# Substitutions in a nanobody designed against a host attachment protein

The target was a host attachment protein from a Pseudomonadota bacterium, possibly a single domain of it.

Target sequence: MKSPRTWIVIVDAHAARFFERLAPGSSVVERPELALTAPPRAPERGRAPRVQESVGPARHRIEARTPPRVAHERAFLEKVAQQLGSYAEADAFDQIIISAPARAAGLLKPALPRAVNAKLKDVWIKDLVHEGAPDIERRLNDR

Starting nanobody, numbered sequentially rather than by an antibody scheme: QVQLQESGGGLVQPGGSLRLSCAASGTNLEESVVGWYRQAPGKERELVASIIIIASAKYAESVEGRFTISRDNVKNTLYLQMNSLKPEDTAMYYCRDFFTQSWGQGTQVTVSS

This is the structural model for those sequences.
Amino acid sequence: MKSPRTWIVIVDAHAARFFERLAPGSSVVERPELALTAPPRAPERGRAPRVQESVGPARHRIEARTPPRVAHERAFLEKVAQQLGSYAEADAFDQIIISAPARAAGLLKPALPRAVNAKLKDVWIKDLVHEGAPDIERRLNDR
Amino acid sequence: QVQLQESGGGLVQPGGSLRLSCAASGTNLEESVVGWYRQAPGKERELVASIIIIASAKYAESVEGRFTISRDNVKNTLYLQMNSLKPEDTAMYYCRDFFTQSWGQGTQVTVSS
């Protein structure tokens, strides 16, 4: 059997960094061309328009109730999930490990397509977005 | 609005060659993940080749060494060069853009002895 190509994707609410190990025992190499960064949130200066600036019933009925920051983060993480799905379907990797802090993982995991879940080896609930390839490699070797 | 149009299929003898083309509009193939699938009668559609990143290609074991996927960014066109064709390669071939989840209509390849 050929040795599995493993992707290690380090995700938080603002960025996704991609690392690859071509075979067990091989070095981990970052793939910076794959990196995703959340777009800046539109500036919501000082006081966003508040319900107290709304008069009449129209304002209280259909405003999005999700805080704008969480909606922005969810949108980014859903994009990450969709792109991971495209890579999984295209056979970019044989196994995937995803690292994310608890809140980002809670938003990301439900959005993962079946193709990603079929190749998901592990999920690390940890914020590793600032770590480099040697640190990621050490974590893989500690298990 | 995304349209993928395959061409280049046909009837060929075993050992022969064909080049399939997939012209794209409404999407930029250079910025996407793209590939070729095939479906033989009575079988499930299967991935044959893909371009995953700038120049990184993946191939099914059954076609590795015989097929070559490539992309012309100026023409926004994906290609599949098929050499040493076998009767087992007979199938309808489809182009796919993985990011937009778009399919072409297919082009038939028939390898007949």

All structures and binding outcomes reported here were computed, not measured.

## The CDR2 and CDR3 loops

The first trial applied S50L+F98R to the starting design. In CDR2, S50 had rested against target A90 and hydrogen-bonded to its backbone. In CDR3, F98 had lain over target E89 and A90, with a backbone hydrogen bond to target S86. The prediction was a large loss in affinity, and the starting design remained the running best. The variant could not be placed reliably on the target. Leucine lacks the serine hydroxyl and arginine replaces a flat ring with a flexible, charged chain, so either could have disturbed the fit around target A90.

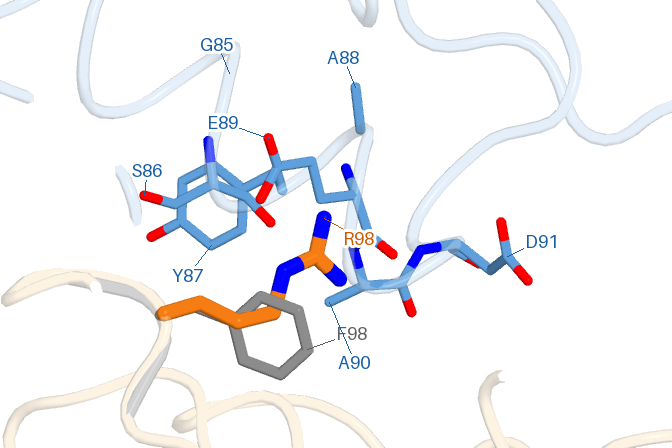
F98R near target S86, E89 and A90, with the variant overlaid on the earlier pose; close-ups show the old side chain in gray, the new one in orange and target residues in blue. Each close-up shows one of several predicted models, with close polar atoms joined by dashes; the text counts only contacts that most of the models share.

Trial 2 combined A57I in CDR2 with T100A in CDR3, neither original residue having touched the target consistently. The pair was a predicted gain for binding and was carried forward. The new residues also stayed off the target, although binder F99 now reached target Q83. An indirect effect on loop shape was possible, but the contacts did not establish a cause or distinguish the two substitutions.

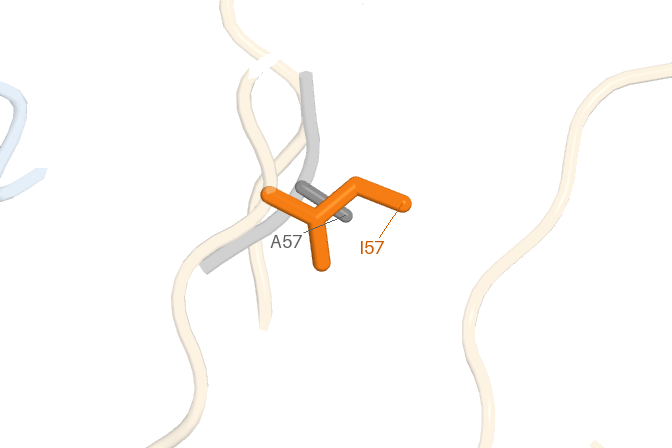
A57I, with no target residue close enough to be drawn.

## The charged residues around target E20, E89 and D91

Trial 3 made the single substitution K58R in CDR2, where the lysine had lain against target D91. Following K58R, the nanobody was expected to bind more tightly, and the variant became the running best. R58 formed a salt bridge with target E20, hydrogen-bonded to the backbone of D91 and A92, and leaned on both of these and on target R5. Its broad guanidinium group can donate hydrogen bonds in several directions, which probably let it link the target's strand and loop and outweighed the like charge of R5.

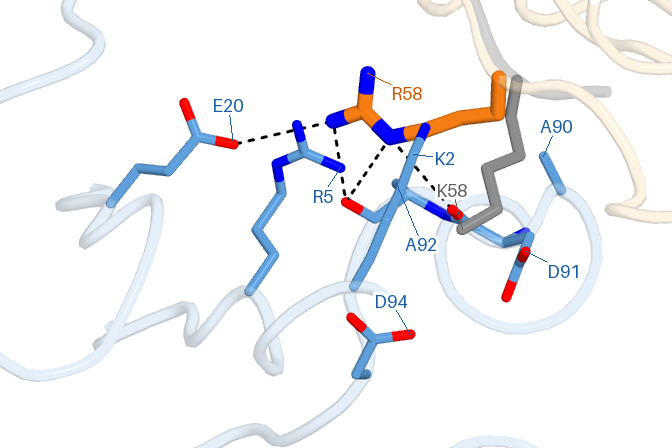
K58R with target R5, E20, D91 and A92.

Trial 4 introduced I52E+R96H. In CDR2, I52 had nestled against target Y87 and A92, while R96 in CDR3 had formed a salt bridge with target E89. The pair hurt predicted binding severely and was discarded. No dependable binding arrangement emerged. Glutamate would have brought a charge into a largely nonpolar site, and histidine, short and mostly neutral, would have been a poor partner for target E89. Their separate contributions were unknown.

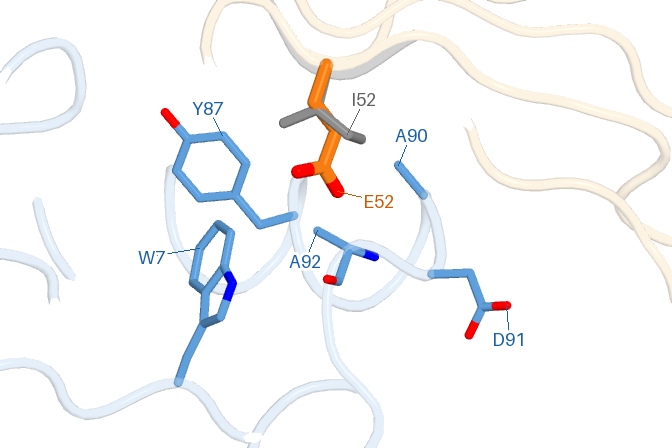
I52E near target W7, Y87 and A92, with the variant overlaid on the earlier pose.

Trial 5 tested R96K alone, at the same salt bridge to target E89. Set against the running best, the variant was indistinguishable in predicted binding, and R96 was retained. K96 preserved the salt bridge, and binder Q101 added a hydrogen bond to E89. Binder R58 meanwhile exchanged target E20 for D91 and D94 as its charged partners and no longer pressed on A92. Either long, positive side chain apparently served at position 96.

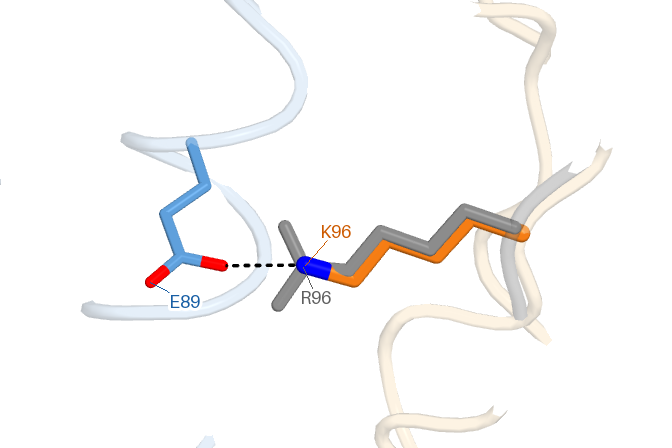
R96K with target E89.

In trial 6, R58I replaced the arginine that linked target E20 to the backbone of D91 and A92. The result was read as a probable loss in affinity, and R58 was kept. I58 merely rested against target D91. A short hydrocarbon side chain can form neither a salt bridge nor hydrogen bonds, which likely explained its poorer fit to this polar site.

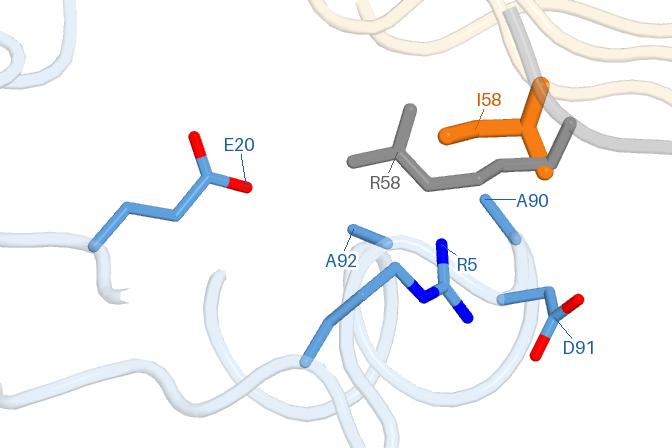
R58I with target R5, E20, D91 and A92.

## Contacts with target L34 and E89

Trial 7 paired S32T in CDR1 with I53S in CDR2. S32 had made no lasting contact, whereas I53 had lain against target L34 and Y87. The combination was modelled as a gain for binding, and both substitutions entered the running best. T32 remained off the target, and S53 only grazed target E33 and L34. Binder I52 extended its packing to target W7 and A90, while binder I54 left target E33. R58 stopped packing against target D91 and A92 but kept its hydrogen bonds to them. A smaller residue at position 53 may have let I52 settle more deeply, although S32T could also have contributed.

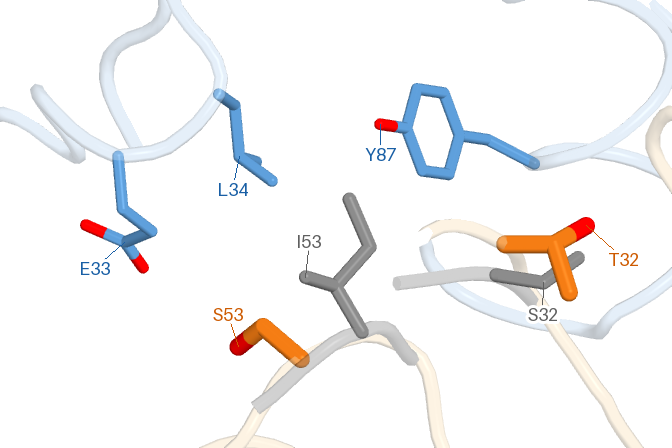
I53S and S32T with target E33, L34 and Y87.

Trial 8 substituted R96N, changing the binder residue that paired with target E89. With this substitution, the nanobody was predicted to bind less tightly, so the running best stood. N96 made no persistent contact with the target. Taken with the tolerated lysine, this suggested that the position needed positive charge, reach or both, and that polarity alone was insufficient.

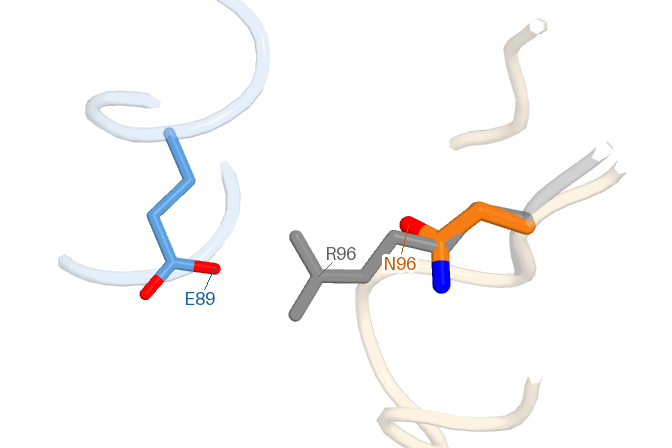
R96N with target E89.

## The target helix around Q83, S86 and Y87

Trial 9 combined V33P+F99L. V33 in CDR1 had touched target Y87, and F99 in CDR3 had spanned target Q83, S86 and Y87. These substitutions substantially hurt predicted binding and were not kept. P33 touched target S86 and Y87, while L99 lay against Q82, Q83 and S86 without reaching Y87. Binder F98 now packed against target S86 but lost its backbone hydrogen bond there, and binder S53 gained a hydrogen bond to target R31. Loss of the aromatic contact with Y87 was a plausible cause, as was the constraint that proline places on the backbone.

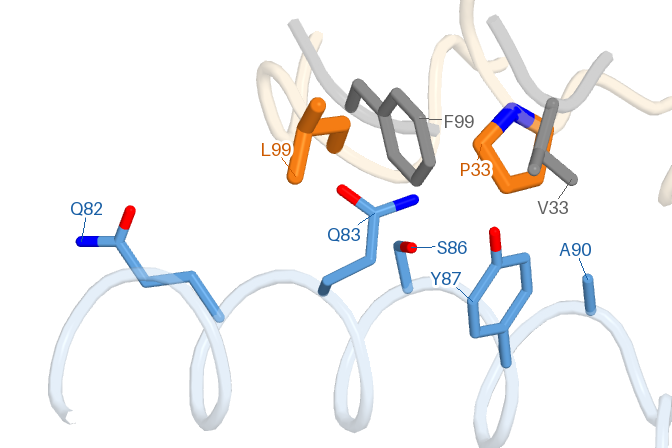
F99L and V33P with target Q82, Q83, S86 and Y87.

Trial 10 changed only F99, replacing the ring that covered target Q83, S86 and Y87 through the substitution F99Q. Compared with the running best, the variant was computed to be inferior in binding and was set aside. Q99 touched and hydrogen-bonded to target Q83 but left S86 and Y87, and binder F98 picked up contact with S86. The new hydrogen bond apparently did not compensate for losing a broad, nonpolar face against the helix.

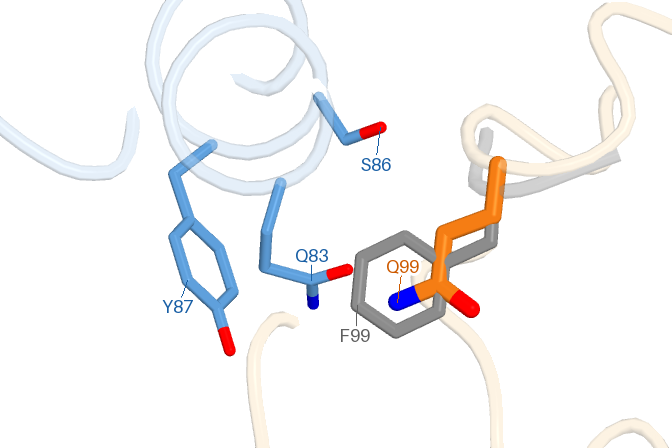
F99Q with target Q83, S86 and Y87.

Trial 11 altered both CDR3 phenylalanines with F98Y+F99L. F98 had covered target E89 and A90 and made the backbone hydrogen bond to S86, while F99 had contacted Q83, S86 and Y87. The computed verdict was a marked loss in affinity, and both phenylalanines were retained. Y98 lay against target S86, E89 and A90 without that hydrogen bond, and L99 again missed Y87. Hydrogen bonds appeared from binder Y37 to the backbone of target E89 and from binder S53 to target R31. The resemblance to trial 9 cast suspicion on F99L, but it was never tested alone.

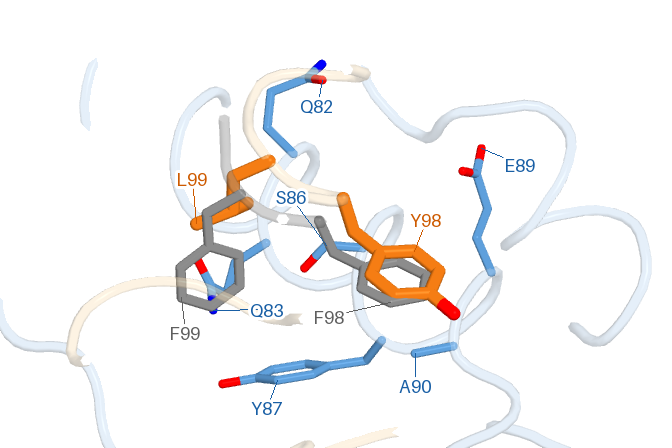
F98Y and F99L with target S86, Y87, E89 and A90.

Trial 12 introduced I52V+F99H. I52 had fitted among target W7, Y87, A90 and A92, and F99 had rested on target Q83, S86 and Y87. The pair amounted to a predicted loss for binding and was dropped. V52 kept its other neighbours but lost target A90, whereas H99 retained the phenylalanine's contacts and added a hydrogen bond to S86. Binder S56 gained a hydrogen bond to target R5, and R58 moved its salt bridge from target E20 to D91. Valine may have underfilled its site, or the more polar histidine ring may have suited the helix less well.

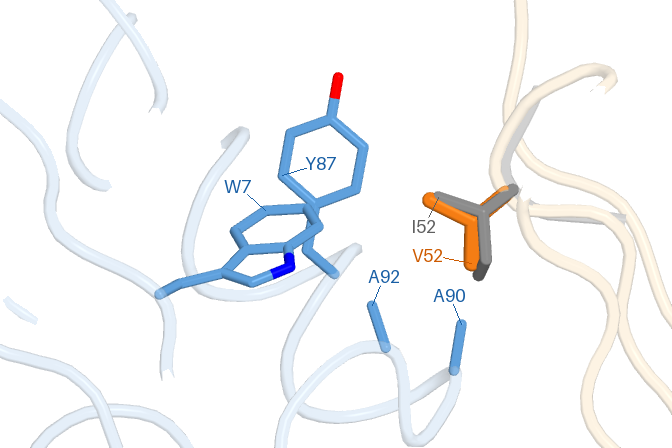
I52V with target W7, Y87, A90 and A92.

## The target surface around A90 and A92

Trial 13 made two CDR2 substitutions, S53R+R58Q. S53 had only brushed target E33 and L34, while R58 had engaged target R5, E20 and the backbone of D91 and A92. Afterwards, the nanobody was expected to bind far less tightly, and neither change was adopted. R53 merely skimmed target E33, L34 and Y87, and Q58 offered only a hydrogen bond to R5. Binder I52 lost target W7, F99 lost Y87, and F98 lost its hydrogen bond to S86. Binder V33 and F98 instead packed against target S86, and the F99 backbone hydrogen-bonded to Q82. Removing the R58 network probably contributed, as in trial 6, and the bulk of R53 may have helped shift the interface.

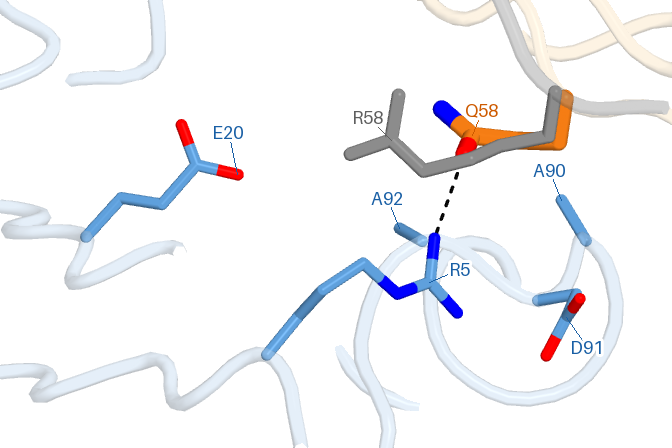
R58Q with target R5, E20, D91 and A92.

Trial 14 applied S50R+I52M to the serine bonded to the backbone of target A90 and the isoleucine seated among target W7, Y87, A90 and A92. The pair was highly damaging to predicted binding, leaving the running best unchanged. The modelled complex was too uncertain for contacts to be assigned. Arginine may have been too large for the space beside target A90, and flexible methionine may have fitted less snugly than branched isoleucine.

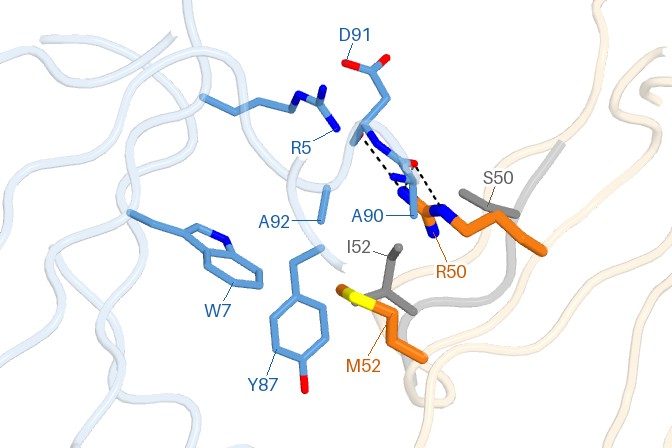
I52M and S50R near target W7, Y87, A90 and A92, with the variant overlaid on the earlier pose.

Trial 15 combined S50T+R96Y, at the binder's hydrogen bond to target A90 and its salt bridge to target E89. Against the running best, the variant's predicted binding was far inferior, and it was not carried forward. T50 preserved both the hydrogen bond and the packing at A90, but Y96 hardly reached E89. The missing salt bridge was the most visible explanation. However, the predicted loss exceeded that of R96N, so the tyrosine's bulk or the threonine's extra methyl group may have added a penalty.

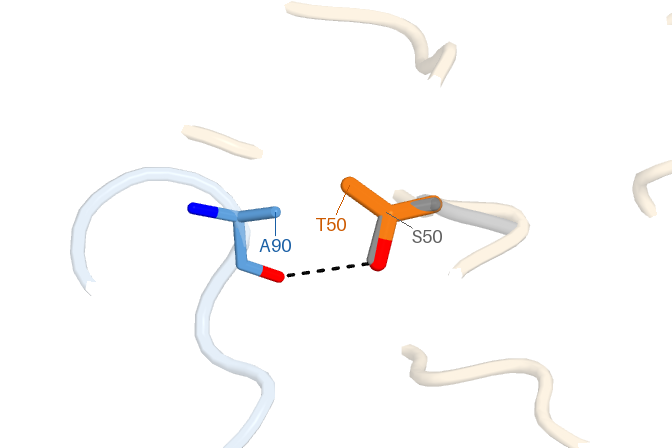
S50T with target A90.

## The resulting interface

The best design overall was that of trial 7, which carried S32T+I53S+A57I+K58R+T100A. It was predicted to bind far better than the starting nanobody, and its interface was modelled with confidence.

Final sequence: QVQLQESGGGLVQPGGSLRLSCAASGTNLEETVVGWYRQAPGKERELVASIISIASIRYAESVEGRFTISRDNVKNTLYLQMNSLKPEDTAMYYCRDFFAQSWGQGTQVTVSS

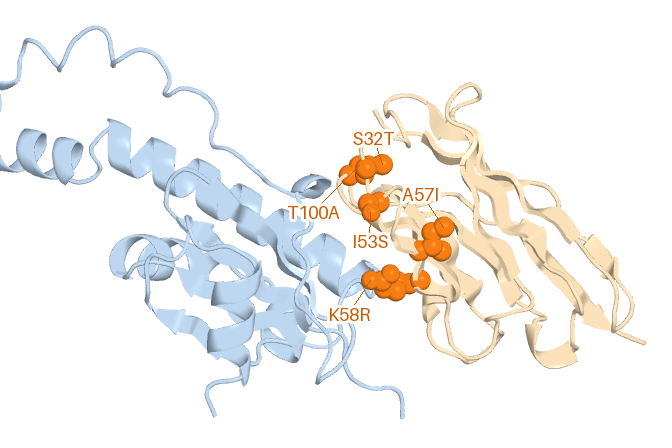
The whole final complex, with the target in pale blue, the binder in pale orange and side chains that differ from the start as orange spheres.

The predictions favored a binder that covered the target's Q83–A90 helical stretch and the adjoining loop with mostly nonpolar side chains, flanked by positive charges. Binder V33 met target Y87, framework L47 met A90, and I52 filled the site formed by W7, Y87, A90 and A92. Phenylalanines at binder positions 98 and 99 lay along the helix, and the small S50 hydrogen-bonded to the backbone of target A90. Arginine was preferred to lysine at binder position 58, where it joined target E20 to the D91–A92 backbone, whereas either served at position 96 opposite target E89. Serine at position 53 was favored together with T32, despite making little contact.

The predictions argued against uncharged residues at binder positions 58 and 96, and against trading the F99 ring for a polar chain. Variants that enlarged S50 or replaced V33, I52 or F98 also fared worse, although each carried a second substitution, which made those preferences less certain. Across the trials, added hydrogen bonds did not improve predicted binding when nonpolar packing or charged contacts were given up alongside them.